Target: single-stranded DNA-binding protein from Thermomonosporaceae, sequence MMNSDFCAEIIGHIDSDIRQIELRDGVGCSFRIQTLRTYTDEWGVLHNKPMWIPVITFDTTMTAKITRDFPRGSFVQIISRELRWNEPRQAKNGKYYNNVDFVIDAIESARNEVPADAGVIAGVTV
Starting binder: NDSARDILALFQEALEALERGESEDARSIVAADAAGRVARVRLRPGSPERFRRTAEEFLERARQ

Backbone model:
Amino acid sequence: MMNSDFCAEIIGHIDSDIRQIELRDGVGCSFRIQTLRTYTDEWGVLHNKPMWIPVITFDTTMTAKITRDFPRGSFVQIISRELRWNEPRQAKNGKYYNNVDFVIDAIESARNEVPADAGVIAGVTV
Amino acid sequence: NDSARDILALFQEALEALERGESEDARSIVAADAAGRVARVRLRPGSPERFRRTAEEFLERARQ
């Protein structure tokens, strides 16, 4: 488990079904957020790259909130301060893959507010 | 797919910005999805030194 010396802000839409996770003493869930990563290349050109971010919670109360309020397609803001590594999984091709999720610290409906000094560009894809 | 690879790029870019001393909000541009909604992801480092160690640990681990 990594140190939690960062804050990830993830704003996007839920792009998968909400998968429930049975726990010994509760219910968690995991799903995927489609968002956009903006970066400037070495030439000064701005790019928007779609990115699918896996997120997870093991908190039963948060799972209930998500199941009730944030179905697939919901536009949300997630705050995460922790990554969780899963056990490597073996795929059909015999290779082992590492999986990592952002642990959900907070989730709310995203507001469609542009910062006062920001420009907006269309985010279709890189 | 390996979700660590997608997240690795995010960490690498945040670390590089930190090393350059970039202010994320000096003049920000945001992206809108196909529905016109502002979508973004960013990592906000806590302390520069601790974030560097955290990012380097993640990058090393993701390679395994």

All structures here are computer models, and calculation, not experiment, judges whether a substitution strengthens binding, weakens it or leaves it alone.

### Round 1: A31S and R61Q

Problem: In the starting design, the first running best, A31 on strand 1 packs against the target's L36 and N48, and R61 on helix 2 lies against its W85. What happens with A31S and R61Q together?

Solution: Computed binding goes down sharply, so the starting design remains the running best. Q61 stays on W85 and adds a hydrogen bond there, but S31 has no steady target contact, and strand 1 loses backbone pairing with the target's G119. A likely reason is that polar serine suits the spot beside L36 less well than alanine.

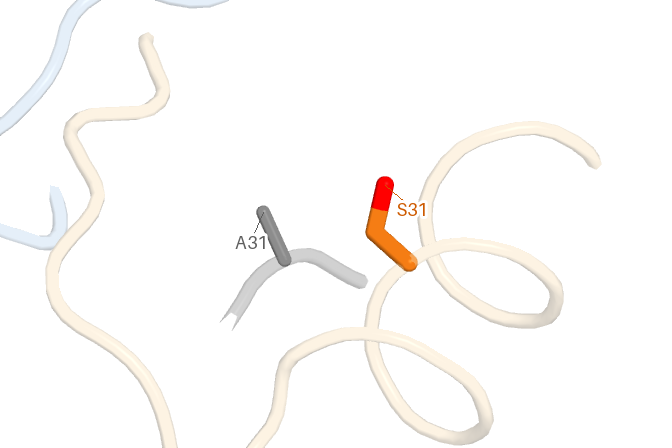
Close-up of A31S, old side chain gray and new one orange, with the old binder laid onto the new pose and no target residue (blue elsewhere) close enough to be drawn. Here and below, any dashes link polar atoms that lie close in one sampled model; some don't hold up in repeat predictions, and the text doesn't count them.

### Round 2: S47A and R50N

Problem: S47, in the loop before helix 2, has no steady target contact. R50, on helix 2, forms a salt bridge with the target's D5. Can S47A and R50N replace them?

Solution: The pair is computed to be unfavorable, and neither substitution is kept. A47 only grazes the target's S4, while N50 keeps just a marginal touch on D5. Asparagine carries no charge, so the lost salt bridge probably matters, though the round doesn't separate the two changes.

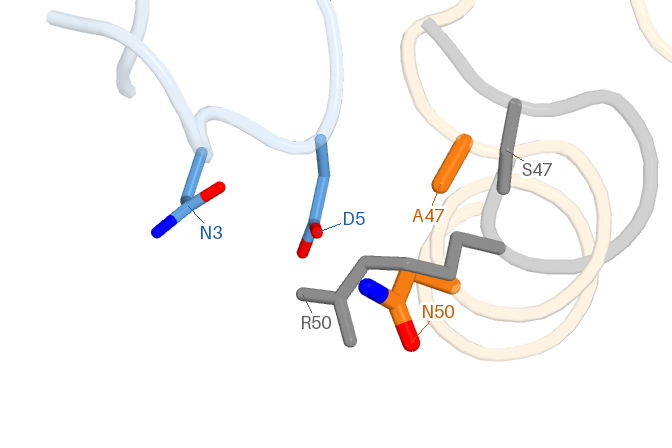
Close-up of R50N and S47A with the target's N3 and D5.

### Round 3: I29P and R40K

Problem: I29 on strand 1 packs on the target's L46 and I121. On strand 2, R40 forms a salt bridge with the target's E9 and pairs with I11 through its backbone. How does the complex respond to I29P plus R40K?

Solution: This round is predicted to destabilize the complex, and the running best is unchanged. The binder shifts, P29 loses its steady contacts, and K40 keeps only backbone pairing with E9. Neighboring S28 and V30 also lose backbone pairing with the target. Those losses, together with the missing salt bridge, plausibly outweigh new helix 1 contacts.

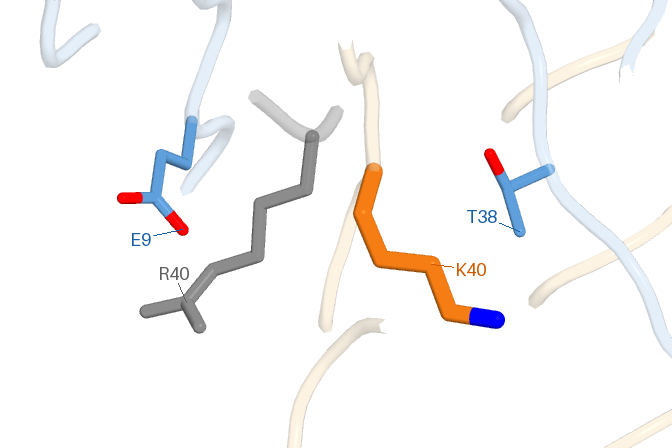
Close-up of R40K with the target's E9 and T38, the old binder laid onto the new pose.

### Round 4: A39S and R40I

Problem: A39 and R40 are neighbors on strand 2. A39 packs on the target's L36, and R40 holds the salt bridge with E9. What do A39S and R40I do?

Solution: Computed binding goes down, and both substitutions are dropped. S39 still packs on L36, and I40 keeps the contacts with I11 and T35 but not the salt bridge. Isoleucine has no charge to offer E9, which may explain the drop; strand 1 also loses some backbone pairing.

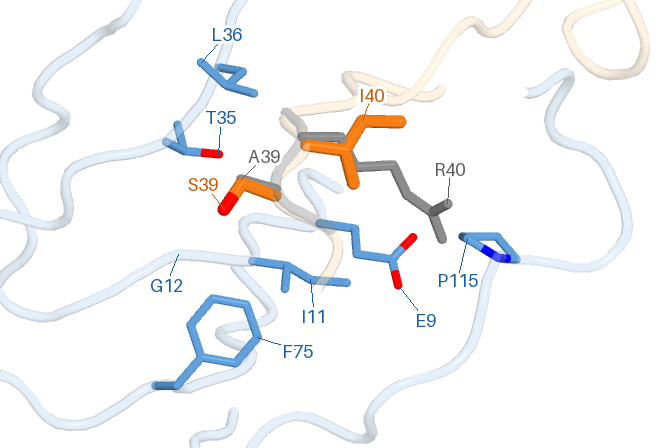
Close-up of R40I and A39S with the target's E9, I11, G12, T35, L36, F75 and P115.

### Round 5: F11L and R42K

Problem: On helix 1, F11 packs against the target's F6 and L83. On strand 2, R42 pairs with the target's E9 through its backbone. Do F11L and R42K preserve the fit?

Solution: Not according to the model, which computes the pair to be unfavorable; the running best stands. K42 keeps the same backbone pairing, but L11 touches only L83. Leucine is smaller than phenylalanine and has no ring, so the uncovered F6 is a reasonable suspect, not a proven one.

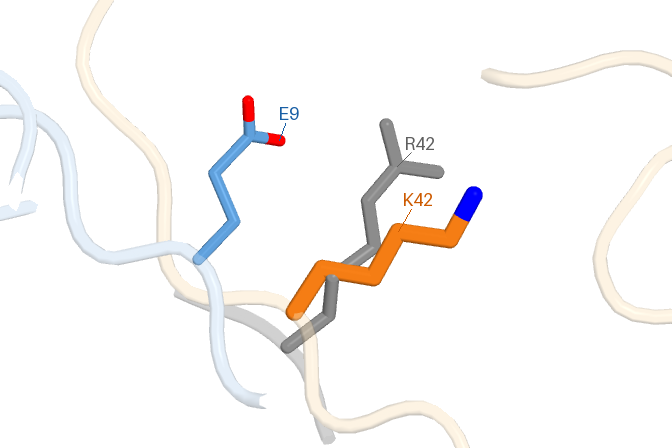
Close-up of R42K with the target's E9.

### Round 6: V30E and D33Y

Problem: V30 on strand 1 packs on the target's V120 and pairs with G119 and I121 through its backbone. D33, further along the strand, only grazes L36 and F75. What follows from V30E and D33Y?

Solution: The complex is predicted to be destabilized, so neither substitution carries forward. The pose moves, E30 finds no steady contact, and Y33 merely skims V120 and I121. I29 loses its target packing too. A charged glutamate probably fits poorly beside nonpolar V120.

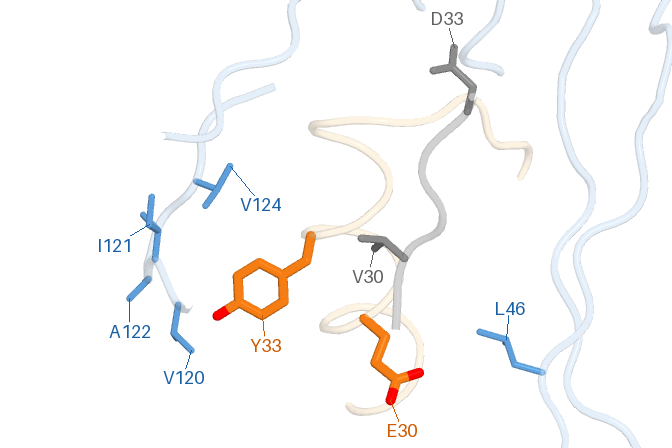
Close-up of V30E and D33Y with the target's L46, V120, I121, A122 and V124, the old binder laid onto the new pose.

### Round 7: L10R and F58Y

Problem: L10 on helix 1 packs on the target's R37 and M51. F58 on helix 2 sits among L83, W85 and V100. Can the interface take L10R and F58Y at once?

Solution: Computed binding falls by a large margin, and the running best holds. The model settles on no reliable pose, so new contacts can't be read. One possible reason is that R10 would bring a positive charge toward the target's R37, but the round can't show which substitution is responsible.

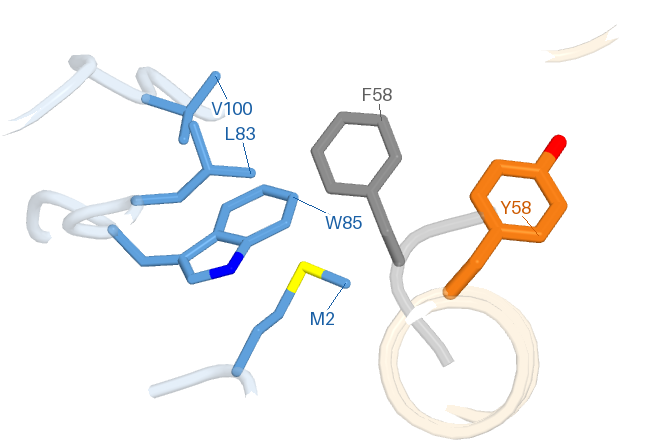
Close-up of F58Y with the target's M2, L83, W85 and V100, the variant laid onto the earlier design's pose.

### Round 8: R40M and V41S

Problem: R40 again holds the target's E9, and next to it on strand 2, V41 packs on T35, R37 and I53. What if they become R40M and V41S?

Solution: The change is computed to be unfavorable and is set aside. M40 packs on E9 and I11 without a salt bridge. S41 keeps its backbone pairing with L36 and adds a side-chain hydrogen bond to that residue's backbone, but its packing is gone. Small, polar serine likely replaces valine poorly here, and the lost charge at 40 may add to the drop.

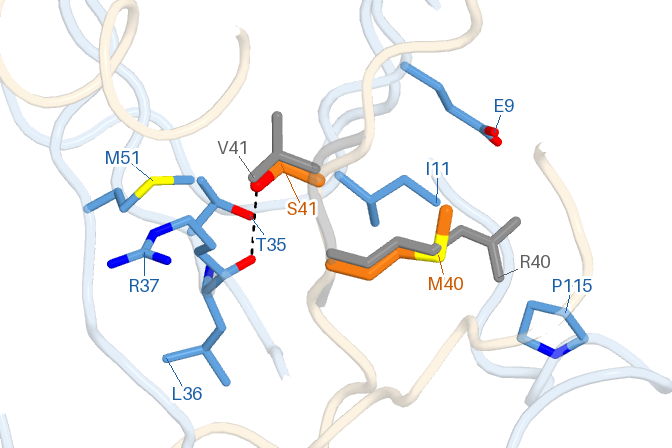
Close-up of V41S and R40M with the target's E9, I11, T35, L36, R37, M51 and P115.

### Round 9: S3Q and F58M

Problem: S3, near the start of helix 1, packs on the target's P54 and hydrogen-bonds to the backbone of V100. F58 fills the area around L83, W85 and V100. How do S3Q and F58M fare?

Solution: Computed binding drops heavily, leaving the running best as it was. Q3 stays on P54 but now hydrogen-bonds to the backbone of W52. M58 keeps L83 and W85 and loses V100. The missing aromatic ring at 58 is a plausible cause, though S3Q could contribute.

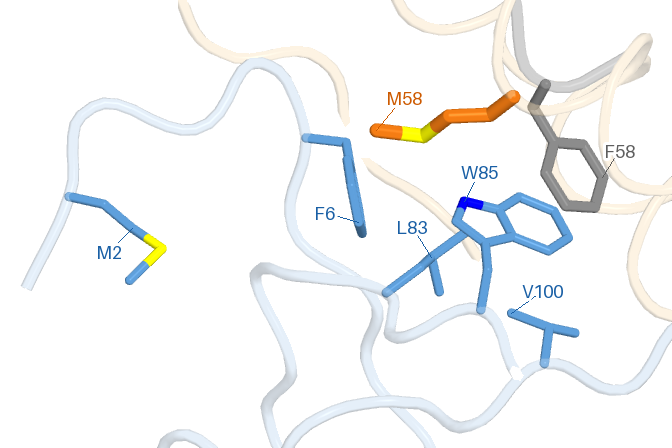
Close-up of F58M with the target's M2, F6, L83, W85 and V100.

### Round 10: A31D and R42Y

Problem: A31 packs on the target's L36 and N48, while R42 pairs with E9 through its backbone. Would A31D and R42Y serve better?

Solution: They are predicted to destabilize the complex strongly, and the running best stays. The pose shifts: Y42 packs on and pairs with the target's C7, whereas D31 has no steady contact. I29 also loses its packing. A charged aspartate is probably a poor partner for L36, but Y42 can't be cleared of blame.

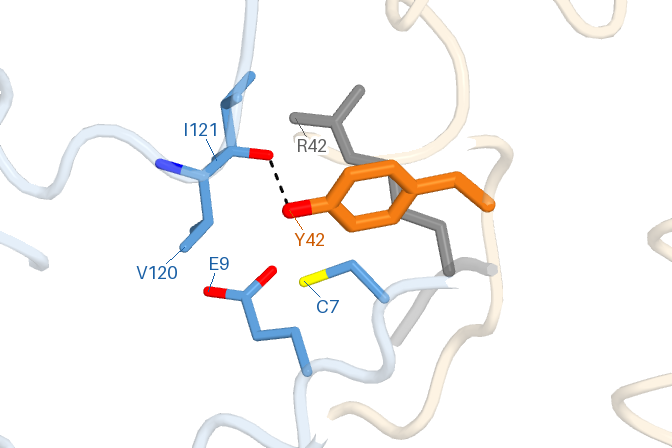
Close-up of R42Y with the target's C7, E9, V120 and I121, the old binder laid onto the new pose.

### Round 11: S28P and F51Y

Problem: S28 on strand 1 pairs with the target's G119 through its backbone, and F51 on helix 2 packs on F6. Do S28P and F51Y keep these roles?

Solution: Yes, they do, yet computed binding goes down and the pair is discarded. P28 keeps the pairing and adds packing on A118, and Y51 remains on F6. Elsewhere, D6 gains a salt bridge with the target's K49 while S3 leaves P54. These contacts don't clearly explain the result.

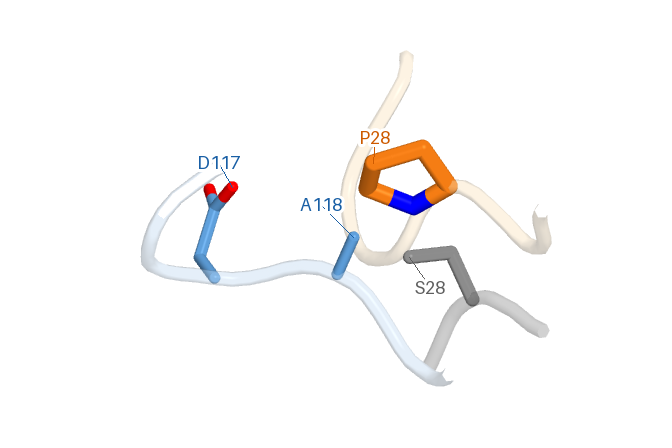
Close-up of S28P with the target's D117 and A118.

### Round 12: A4F and A62H

Problem: A4 on helix 1 packs on the target's W85, which A62, at the far end of helix 2, barely reaches. What do the larger side chains of A4F and A62H change?

Solution: Computed binding stays about level, so the running best isn't replaced. F4 moves its packing to N98 and V100, and H62 only brushes N98. D6 gains a salt bridge with K49, but S3 loses P54. Gains and losses may simply offset each other.

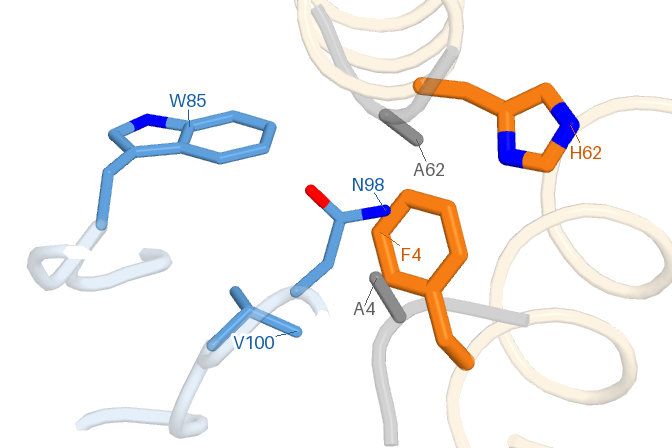
Close-up of A4F and A62H with the target's W85, N98 and V100.

### Round 13: R37Y and F58H

Problem: R37 on strand 2 packs on the target's F75 and N112, and F58 covers L83, W85 and V100. Is R37Y with F58H an improvement?

Solution: No: the pair is computed to be unfavorable, and the running best remains. In a shifted pose, Y37 spreads over G12, Q34, T35, L36, F75 and I121 and hydrogen-bonds to H13. H58, however, touches only W85. Histidine's smaller, more polar ring may leave too much of this nonpolar area uncovered, despite the added contacts at 37.

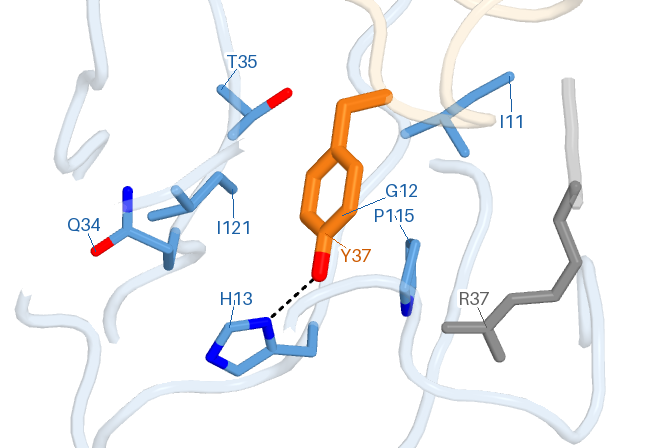
Close-up of R37Y with the target's I11, G12, H13, Q34, T35, P115 and I121, the old binder laid onto the new pose.

### Round 14: A39V and V41L

Problem: On strand 2, A39 packs on the target's L36, and V41 packs on T35, R37 and I53. What do the bulkier nonpolar side chains of A39V and V41L do?

Solution: Computed binding goes up, and both substitutions join the running best. V39 now packs on I11 as well as L36, and L41 adds M51 while keeping its earlier contacts. The extra nonpolar bulk likely helps, though the two aren't tested apart. D6 also gains a salt bridge with K49.

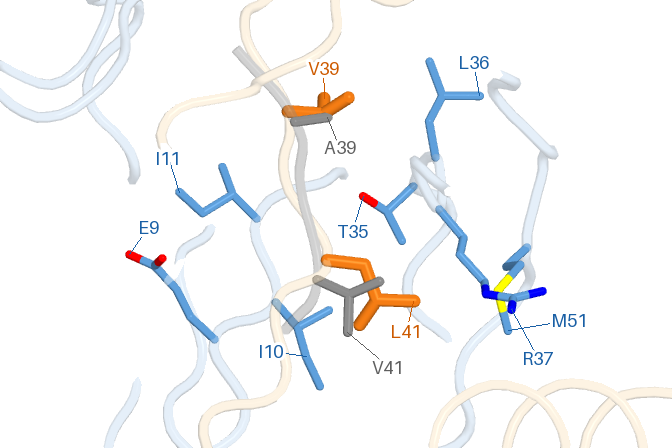
Close-up of V41L and A39V with the target's E9, I10, I11, T35, L36, R37 and M51.

### Round 15: I7Q and V30L

Problem: In the new running best, I7 on helix 1 packs on the target's P54, L83 and F102. V30 on strand 1 packs on P115, A118 and I121 and pairs with V120 and A122 through its backbone. Can I7Q and V30L stand in?

Solution: The pair is predicted to destabilize the complex severely, so V39 and L41 go forward without it. No trustworthy pose emerges, and new contacts can't be described. Polar glutamine among nonpolar neighbors is a likely problem, but V30L isn't ruled out.

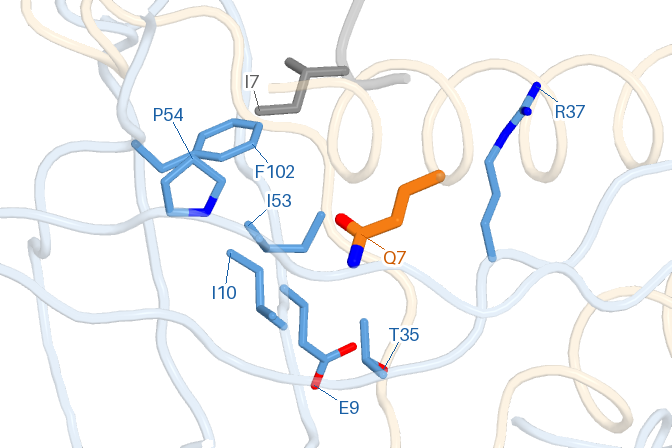
Close-up of I7Q with the target's E9, I10, T35, R37, I53, P54 and F102, the variant laid onto the earlier design's pose.

### Round 16: D6E and F58Y

Problem: D6 on helix 1 now forms a salt bridge with the target's K49 and packs on M51. F58 packs on L83 and W85. What happens with D6E and F58Y?

Solution: The round is computed to be favorable, and E6 and Y58 join V39 and L41 in the running best. E6 switches its salt bridge to the target's R37 and still packs on M51. Y58 covers L83, W85 and V100. Glutamate's longer side chain and tyrosine's retained aromatic ring both plausibly suit their places; their shares remain unknown.

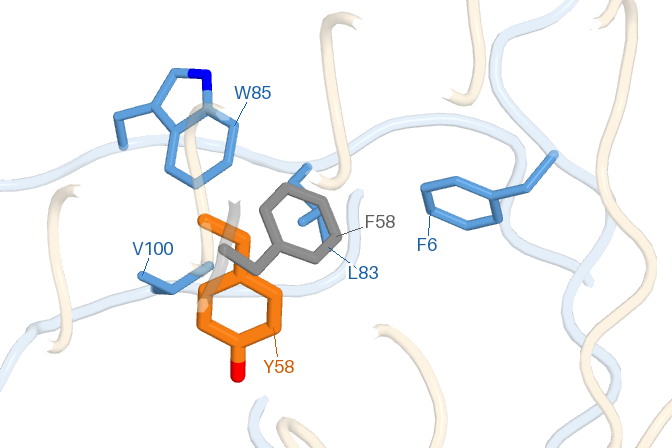
Close-up of F58Y with the target's F6, L83, W85 and V100.

### Round 17: G46R and R50A

Problem: G46, in the loop before helix 2, pairs with the target's D5 through its backbone. R50 forms a salt bridge with D5 and hydrogen-bonds to the backbone of N3. Could G46R make up for R50A?

Solution: Computed binding goes down, and the running best is kept. R46 packs on S4 and D5 but lies near the target's positively charged R81. A50 only packs on D5. The lost salt bridge and the like charges near R81 are both plausible causes, even though R42 gains a salt bridge with E9.

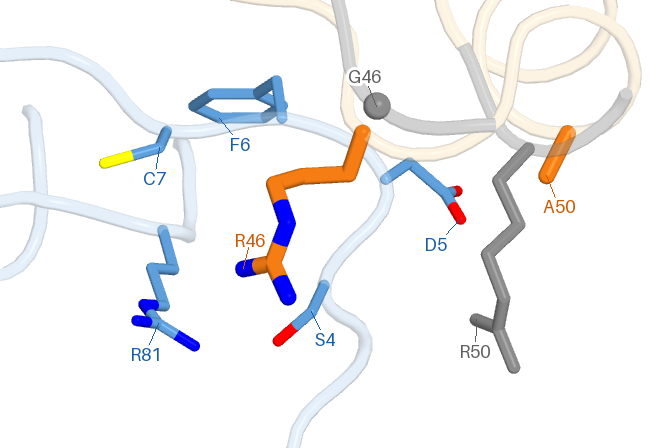
Close-up of G46R and R50A with the target's S4, D5, F6, C7 and R81, the old binder laid onto the new pose.

### Round 18: R40I and T54L

Problem: R40 keeps its salt bridge with the target's E9. T54 on helix 2 hydrogen-bonds to D5 and packs on D5, F6 and L83. Do R40I and T54L pay off?

Solution: They are predicted to destabilize the complex, and neither is adopted. I40 packs on I11 and P115, and L54 on F6, L83 and W85. Nonpolar contact grows, but the polar links to E9 and D5 from these positions vanish, which may account for the drop. R42's new salt bridge with E9 doesn't rescue the result.

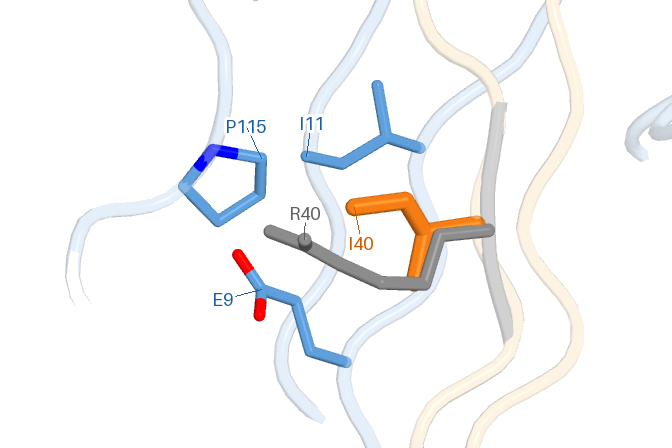
Close-up of R40I with the target's E9, I11 and P115.

### The overall best

The best design overall is the running best from round 16, carrying D6E, A39V, V41L and F58Y. Its computed binding is far stronger than the starting design's.

Final binder: NDSAREILALFQEALEALERGESEDARSIVAADAAGRVVRLRLRPGSPERFRRTAEEYLERARQ

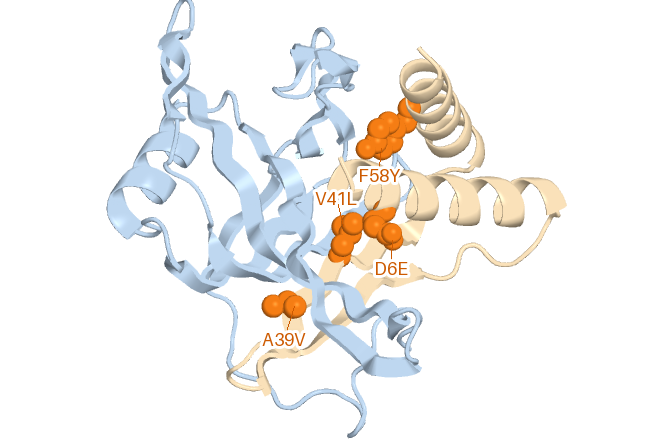
The whole final complex, target pale blue and binder pale orange, with the side chains that differ from the start as orange spheres.

### What this target wants from a binder

The predictions favor a broad aromatic side chain at 58, against the target's L83, W85 and V100. Tyrosine is in the best design, while methionine and histidine appear only in weaker rounds. On strand 2, they favor nonpolar bulk at 39 and 41, with serine in weaker rounds at both. Position 31 appears to want a small nonpolar residue: serine and aspartate both lose contact there.

Charge matters around the edges. Arginine at 40 faces the target's E9, and lysine, methionine and isoleucine all accompany drops. Arginine at 50 faces D5, where asparagine and alanine do no better. An acidic residue at 6 can reach K49 or R37, and glutamate is in the best design.

On helix 1, the predictions favor keeping 7, 10 and 11 nonpolar, with phenylalanine at 11. They advise against glutamate at 30, proline at 28 or 29, and added positive charge near R81. Because every round pairs two substitutions, these remain leanings, and whether any of these designs truly binds is unknown.